The starting design was an 85-residue helical minibinder directed against the Activator of Hsp90 ATPase-like protein from Gillisia.

Target sequence: MKVLKFSTEINATREKVWEVLWDEESYKKWIKPFSNGDLKTISDWKEGASITFMDSKGNGMQSKINKMSPPETMVFQHLKEIKNGEVQPSTPETKKWEGALESYNLTEKNAITSLLVKMDTSKEHEDFFNESFPKALKIVKDLAEEN

Starting binder sequence: GPEEEIEALARAAAEMLKRIKSAFFRTFAARYFLNRLEEFAEEHGLDEEDVRRIFLDTFRRGLAELEDSDEEENEEMVELLESMA

Modelled complex:
Amino acid sequence: MKVLKFSTEINATREKVWEVLWDEESYKKWIKPFSNGDLKTISDWKEGASITFMDSKGNGMQSKINKMSPPETMVFQHLKEIKNGEVQPSTPETKKWEGALESYNLTEKNAITSLLVKMDTSKEHEDFFNESFPKALKIVKDLAEEN
Amino acid sequence: GPEEEIEALARAAAEMLKRIKSAFFRTFAARYFLNRLEEFAEEHGLDEEDVRRIFLDTFRRGLAELEDSDEEENEEMVELLESMA
Repeated sequence: MKVLKFSTEINATREKVWEVLWDEESYKKWIKPFSNGDLKTISDWKEGASITFMDSKGNGMQSKINKMSPPETMVFQHLKEIKNGEVQPSTPETKKWEGALESYNLTEKNAITSLLVKMDTSKEHEDFFNESFPKALKIVKDLAEEN
Repeated sequence: GPEEEIEALARAAAEMLKRIKSAFFRTFAARYFLNRLEEFAEEHGLDEEDVRRIFLDTFRRGLAELEDSDEEENEEMVELLESMA
């Protein structure tokens, strides 16, 4: 896997950016560049807990919150695919990305938040993440700066 | 011309979606190609319905031409793209 990096500077506090990232309603908005507008999260939202990312067709990802230090750091570890609501066994294909880390890091200076996203990414997925993440981060920025 | 570029994008989509076996990540890839198609149509002042028709027709043919083509799998990928705006 290769590490992709995406960043943006946001004229808002880390606390506001953190809220935009992980609040259910704003999450649905900023994730739209990746999906059909129906991607949800299901989690107790604490370090070590499971987090499920799932669309309305029951396809998704079972993951773990590897680290959660609000308002600074969120790290997901992606574990298994979900298909039709059911967690899938490992395959040679899924082993290419199983254990992949996705991290969000926020630093604040002079009321400007720097958001850095890092993703362990398989080669087959690079093109759509490289296209869609900058669009998603612009939505995060716009939402955080609205209020 | 514009039609040839739409057809090239559709064939690239057929190759990428075929390689991605995960239904979840196929949705991400499909959104990527549809976003690029929409941007292309806007940039060239083209009718979106015409552009989508050319794209989908070529996508379906592109899938059928792949060495490991599977009719049931191909139909699932076409239906995915048709279900997305």

The binder lay against the target mainly through helix 2. Its F24, F25 and F28 met a largely hydrophobic surface that included target F34, L39, M61, W97, F128 and F129. Farther along the helix, binder R31, Y32 and E39 reached more polar surroundings, while the end of helix 1, the following loop and the C-terminal tail added peripheral contacts. All structures and effects on binding described here were computed, and none was measured.

The replacement R31→I gave a poorer predicted binder than the starting design, which remained the baseline. The arginine, in helix 2, had rested on target F34 and hydrogen-bonded to target N36 and the backbone of S35. Isoleucine touched F34 and S35 but made neither bond, suggesting that a long polar side chain suited this edge of the site better.

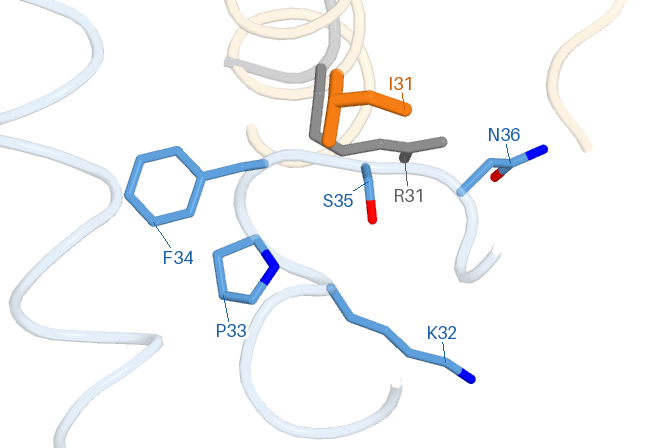
R31→I near target F34, S35 and N36, with the old side chain in gray, the new one in orange and target residues in blue. Dashes in these pictures mark polar contacts in a single prediction; the text goes by what most predictions agree on, which may be fewer bonds.

Predicted binding was greatly reduced by F24→W, F28→V and M84→R together. The tryptophan kept the contacts with target L39, N59, G60 and M61, but the smaller valine no longer reached target F34, and the arginine in the tail only grazed target N36. Lost aromatic packing at binder position 28 was a plausible cause, although the three effects could not be separated.

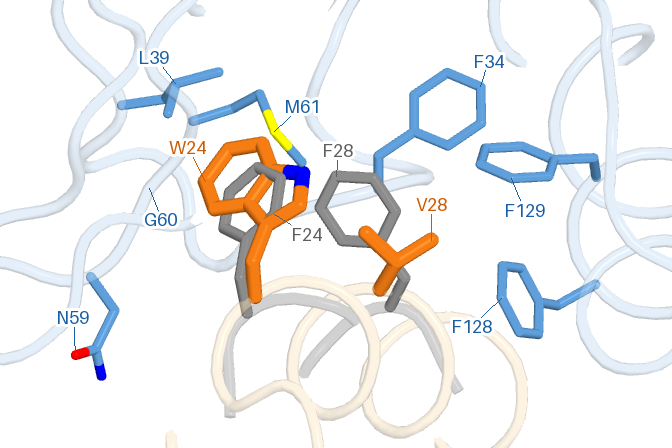
F24→W and F28→V with target F34, L39, M61, F128 and F129.

A variant carrying F24→D, F25→A and F28→I was a much poorer predicted binder, and it could not be placed reliably on the target. All three rings that had covered the surface around target F34, M61 and F128 were gone. The combination probably removed much of the hydrophobic packing while introducing a charge that would be costly to bury.

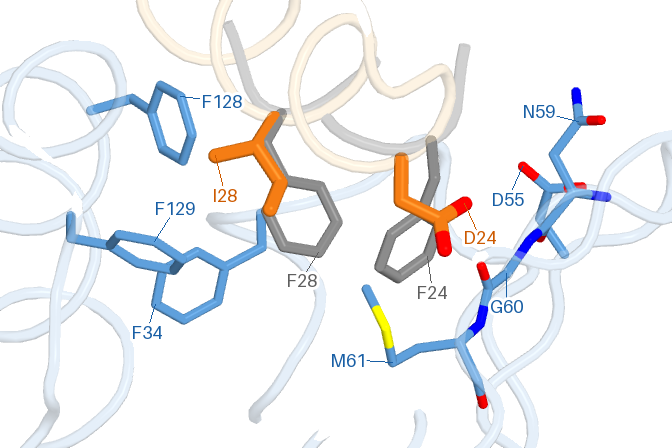
F28→I and F24→D laid onto the earlier design's pose, near target F34, M61 and F128.

Combining F24→L, A29→I and N35→G in helix 2 also sharply reduced predicted binding and left the binding mode uncertain. In the baseline, binder F24 lay against target L39 and M61, A29 sat on target F128, and N35 just brushed target P33 and K135. Loss of the ring, crowding by isoleucine or loosening of the helix by glycine could each have contributed.

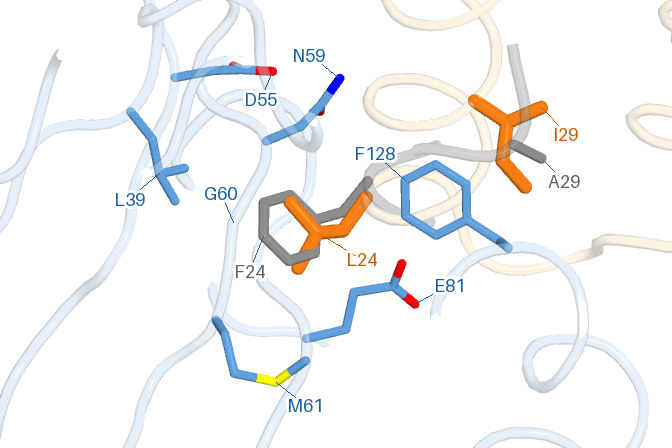
F24→L and A29→I beside target L39, M61 and F128.

With F25→D alone, predicted binding was greatly reduced. The phenylalanine had nestled among target M61, W97, H125 and F128, whereas the aspartate variant had no dependable placement. A small carboxylate was presumably unable to fill this largely aromatic pocket or repay the cost of shedding its water.

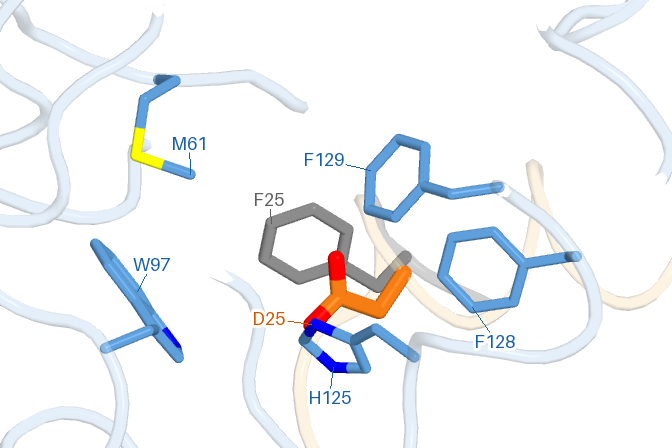
F25→D superimposed on the earlier design's pose, among target M61, W97, H125 and F128.

The replacement E39→H left predicted binding essentially unchanged and was not kept. The glutamate in helix 2 had formed a salt bridge with target K135 while lying near the like charge of target E131. Histidine made no persistent contact, although binder T27 now touched target S35. Removing an attraction and a repulsion together may have had little net effect.

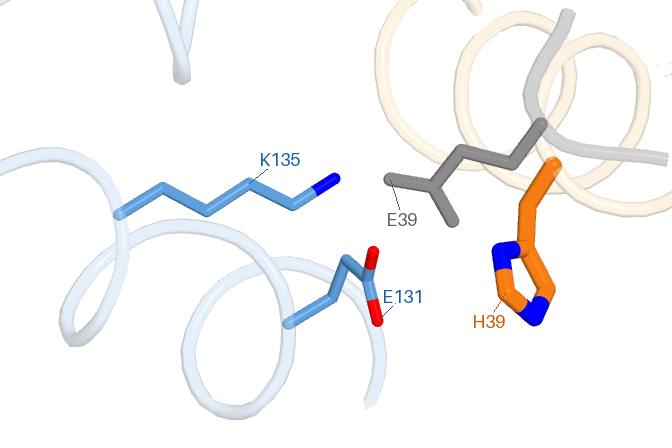
E39→H with target E131 and K135.

F25→I produced a much poorer predicted binder. Isoleucine touched target H125, F128 and F129 but, unlike phenylalanine, did not reach M61 or W97. Neighboring contacts shifted, and a new salt bridge from binder R19 to target D127 did not make up the difference. Hydrophobicity alone therefore seemed insufficient in a pocket that a broad, flat ring could span.

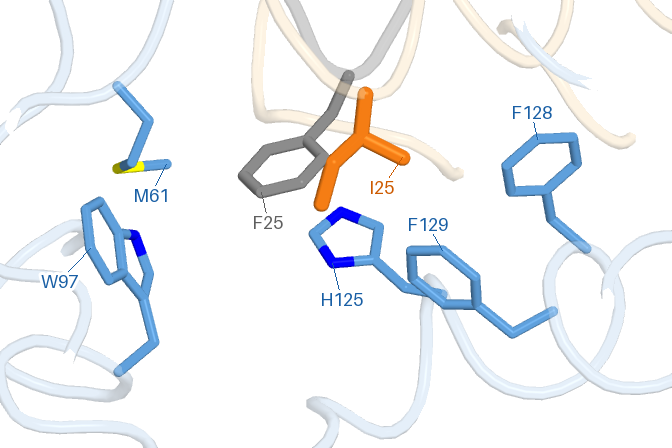
F25→I among target M61, W97, H125, F128 and F129.

With Y32→A, predicted binding was improved. The tyrosine in helix 2 had lain across target D127, F128 and E131, and alanine retained the latter two. One turn along, binder N35 gained a hydrogen bond to the backbone of target P33 and a contact with target K135, which suggested that removing the bulky ring let the helix settle differently. The gain came despite lost hydrogen bonds from binder A23 to target E81 and from binder R31 to target S35, so neither appeared indispensable. This variant became the baseline.

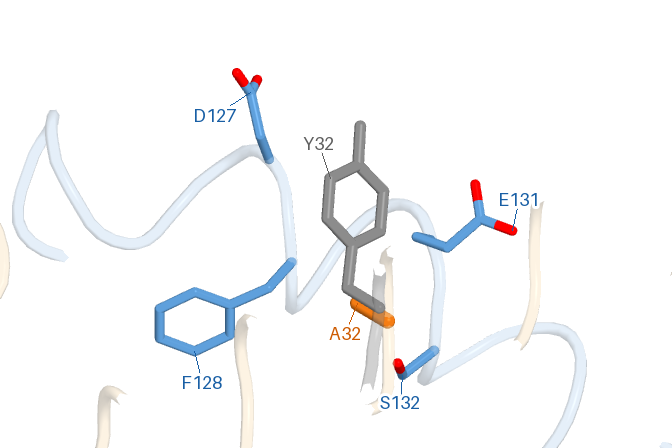
Y32→A beside target D127, F128, E131 and S132.

Adding I20→K, F24→K and F28→Y to the new baseline greatly reduced predicted binding, and no well-defined complex emerged. Binder I20, in the loop before helix 2, had touched target F128, while binder F24 and F28 had covered target L39, M61, F34 and neighboring residues. Two positive charges and a hydroxyl were probably ill suited to these mostly nonpolar partners.

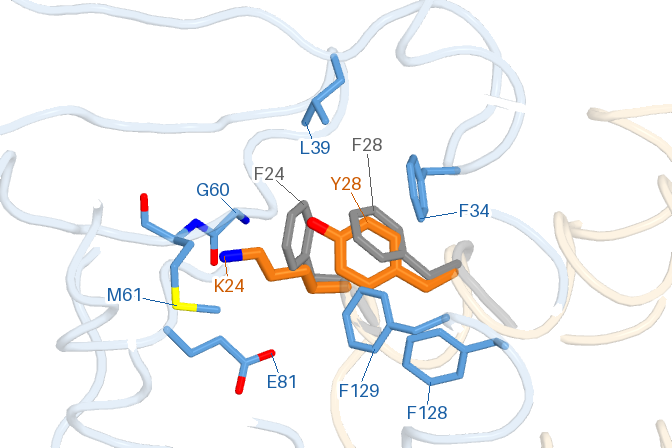
F28→Y and F24→K laid onto the earlier design's pose, with target F34, L39, M61 and F128.

The variant with F25→L, R31→F and N35→L was a far poorer predicted binder whose position on the target was unresolved. It gave up the ring that reached target M61 and W97, the arginine lying along target P33 to S35, and the asparagine bonded to the P33 backbone. The result agreed with that of F25→I, but any of the three changes could have mattered.

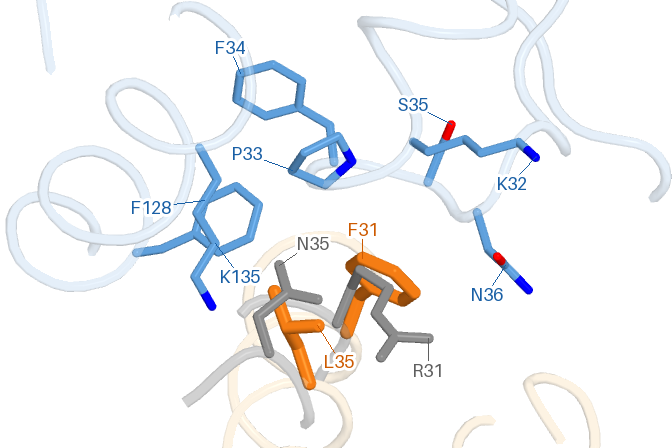
R31→F and N35→L near target P33, F34, S35 and K135.

Predicted binding was also greatly reduced by F25→V alone. No reliable arrangement was obtained, so new contacts could not be assigned. Valine is branched like isoleucine and shorter still, and it probably left much of the space between target M61, W97, H125 and F128 empty.

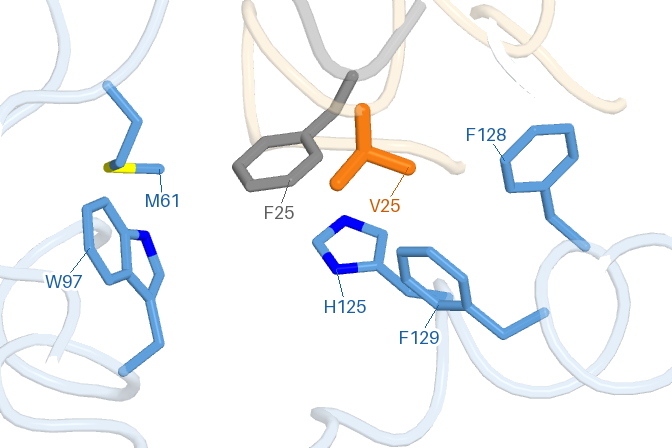
F25→V with target M61, W97, H125 and F128.

A23→V, at the start of helix 2, made a poorer predicted binder. Alanine had only skimmed target N59 and E81, whereas valine rested on N59 and hydrogen-bonded to E81 through its backbone. Binder F24 meanwhile lost its contact with N59. The larger side chain may have disturbed its neighbor, but the contacts did not clearly explain the result.

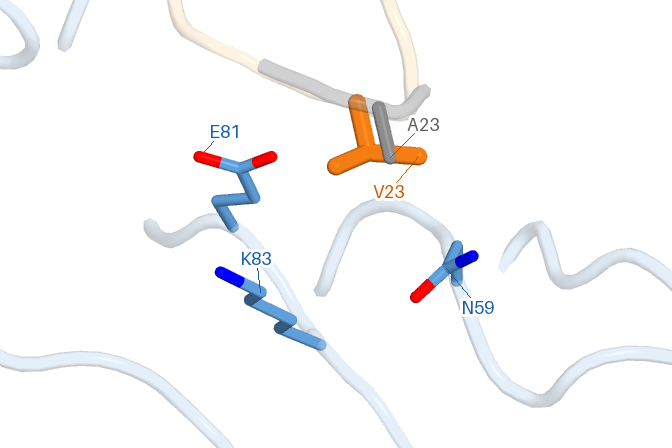
A23→V beside target N59, E81 and K83.

When A23→V was joined by F28→W and A85→Y, predicted binding was greatly reduced relative to the baseline. Valine reached target N59 and K83, tryptophan kept the old ring's partners (target F34, F128 and F129), and the terminal tyrosine found no lasting contact. Elsewhere, binder F24 lost target N59, binder N35 lost target K135, and the salt bridge from binder R36 to target E131 disappeared. Added bulk may have tilted helix 2, although no single replacement could be blamed.

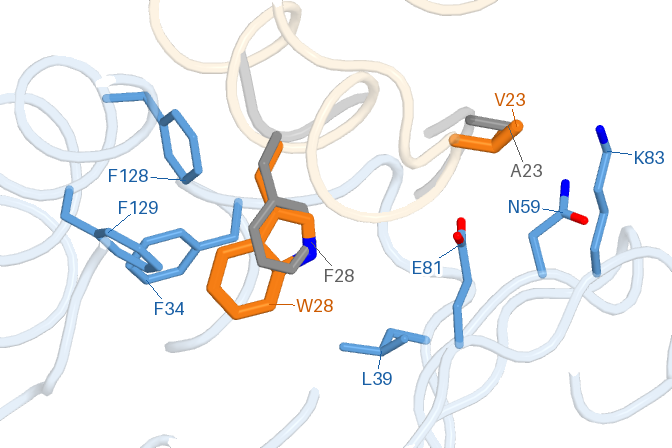
F28→W and A23→V with target F34, N59, K83, F128 and F129.

Together, F28→Y, A29→S and M84→L yielded a much poorer predicted binder with no trustworthy placement. The first two put hydroxyl groups where nonpolar side chains had faced target phenylalanines, including F128, and the third altered the tail residue that had touched target N36. Burying hydroxyls without hydrogen-bond partners was one possible explanation.

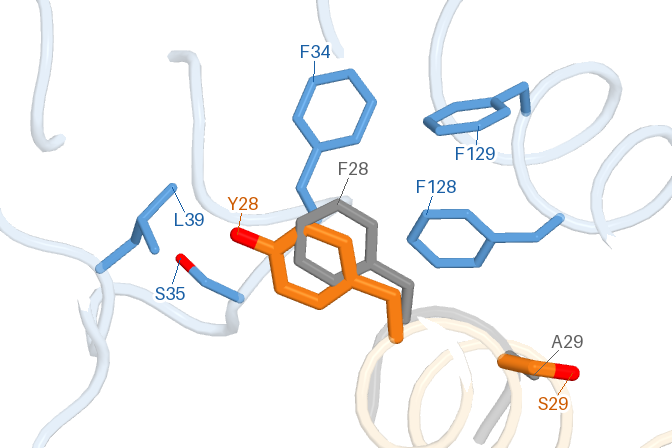
F28→Y and A29→S near target F34, F128 and F129.

The combination of F25→N, A29→Y and M84→Q likewise sharply reduced predicted binding, and the geometry of the complex was uncertain. Asparagine offered a small polar group to the pocket lined by target M61 and W97, while tyrosine may have been too large for the place alanine had occupied against target F128. The effect of glutamine, in place of the methionine beside target N36, was unknown.

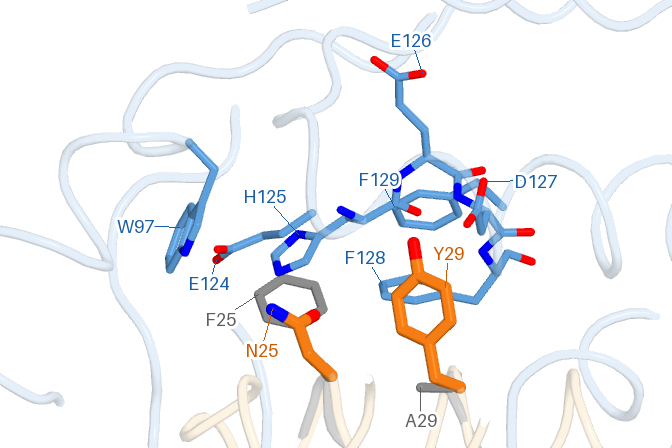
F25→N and A29→Y superimposed on the earlier design's pose, with target W97, H125, D127 and F128.

The variant carrying R19→E, S22→T and F25→W was a better predicted binder. Tryptophan preserved the contacts with target M61, W97, H125 and F128 and extended to F129. In the loop, serine had hydrogen-bonded to target E81, whereas threonine leaned on E81 and bonded to target W97. The arginine in helix 1 had lacked a steady partner, and the glutamate touched target E124 despite their like charges. Binder I20 and K21 also gained contacts with target E124 and E93, respectively, although helix 2 lost some others. Fuller occupation of the aromatic pocket and a closer-fitting loop were plausible reasons, but no replacement was tested alone. All three were carried into the baseline alongside A32.

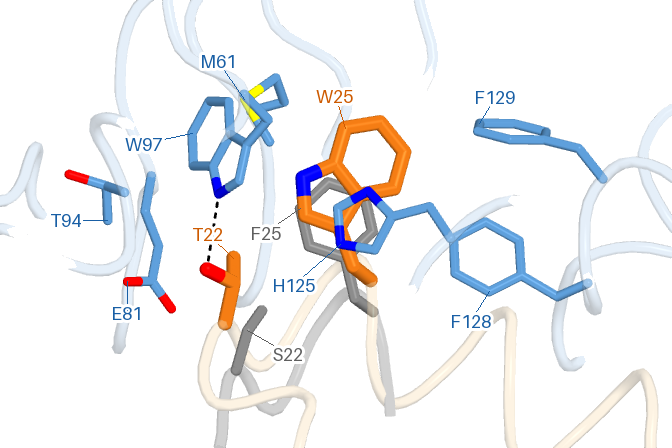
F25→W and S22→T among target M61, E81, W97, H125, F128 and F129.

Against this baseline, F24→M, T27→K and S83→D greatly reduced predicted binding, leaving no credible bound arrangement. Binder F24 had covered target L39, G60 and M61, T27 had lightly touched target F34 and D55, and S83 in helix 4 had hydrogen-bonded to target K57. The new charges might have paired with D55 and K57, but any such benefit seemed outweighed, perhaps by the exchange of a rigid ring for flexible methionine.

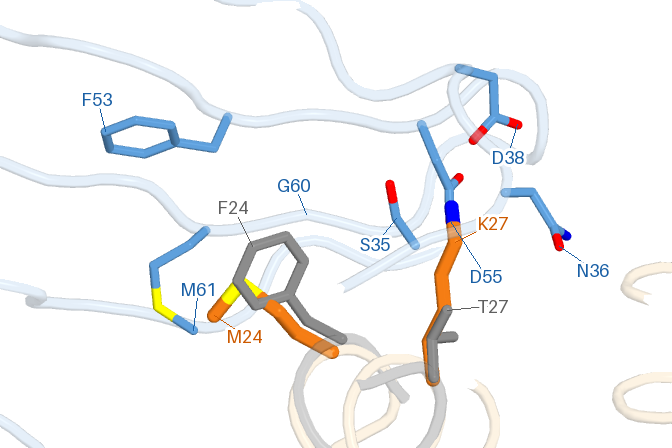
F24→M and T27→K laid onto the earlier design's pose, near target F53, D55, G60 and M61.

Predicted binding was reduced by A32→V. Valine touched target F128 and E131, as alanine had, but binder N35 lost its hydrogen bond to target P33, and binder R36 its salt bridge to target D127. Binder F28 also exchanged target L39 for F129. As with tyrosine, a side chain larger than alanine appeared to hinder the seating of this part of helix 2.

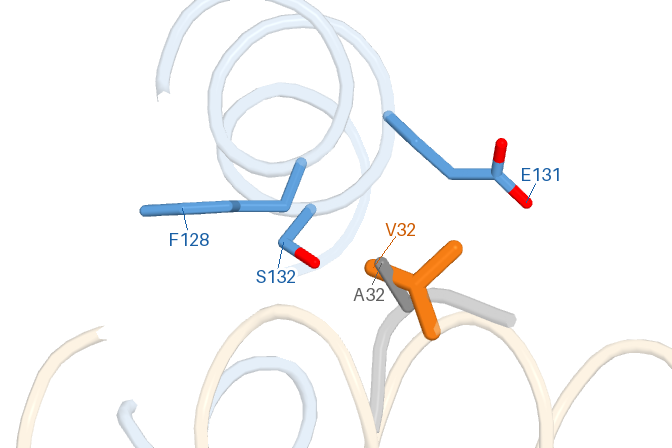
A32→V beside target F128, E131 and S132.

Introducing E19→K, W25→Q and L80→D resulted in a much poorer predicted binder that could not be positioned with confidence. Lysine could in principle have complemented target E124, and aspartate target K57, which the leucine had scarcely reached. Glutamine, however, removed the ring from the pocket around target W97 and F128, a likely liability given the earlier single replacements there.

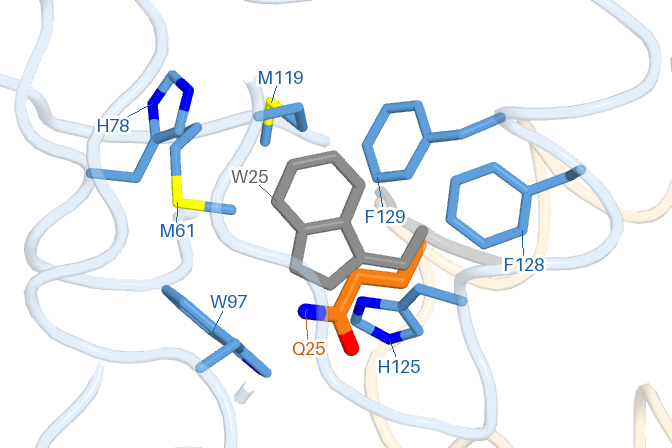
W25→Q superimposed on the earlier design's pose, among target M61, W97, H125, F128 and F129.

The best design overall carried R19→E, S22→T, F25→W and Y32→A, and it was a better predicted binder than the starting design, with a confidently modelled interface.

Final binder sequence: GPEEEIEALARAAAEMLKEIKTAFWRTFAARAFLNRLEEFAEEHGLDEEDVRRIFLDTFRRGLAELEDSDEEENEEMVELLESMA

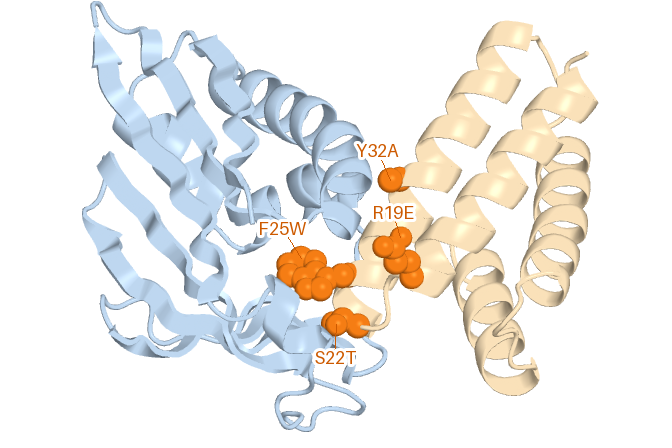
The whole final complex, with the target in pale blue, the binder in pale orange and the side chains that differ from the start as orange spheres.

Taken together, the predictions favored a helix presenting aromatic side chains at binder positions 24, 25 and 28 to the target's hydrophobic surface. The evidence was clearest at position 25, where phenylalanine, or tryptophan as part of a combined change, spanned target M61, W97, H125 and F128, and where aspartate, isoleucine and valine each greatly reduced predicted binding. Phenylalanine was favored at position 24, against target L39, G60 and M61, and at position 28, against target F34 and F128, although both were only ever replaced alongside other residues.

Around these rings, the predictions favored alanine over valine or tyrosine at binder position 32 and over valine at 23, with weaker evidence for keeping alanine at 29. At the polar rim they preferred arginine to isoleucine at position 31 and were indifferent between glutamate and histidine at 39. The best design also linked binder T22 to target W97, binder N35 to the backbone of target P33, and binder R36 to target D127 and E131. The changes to avoid, on these predictions, were charged, polar or smaller aliphatic residues in place of the central rings, and extra bulk at the small positions flanking them.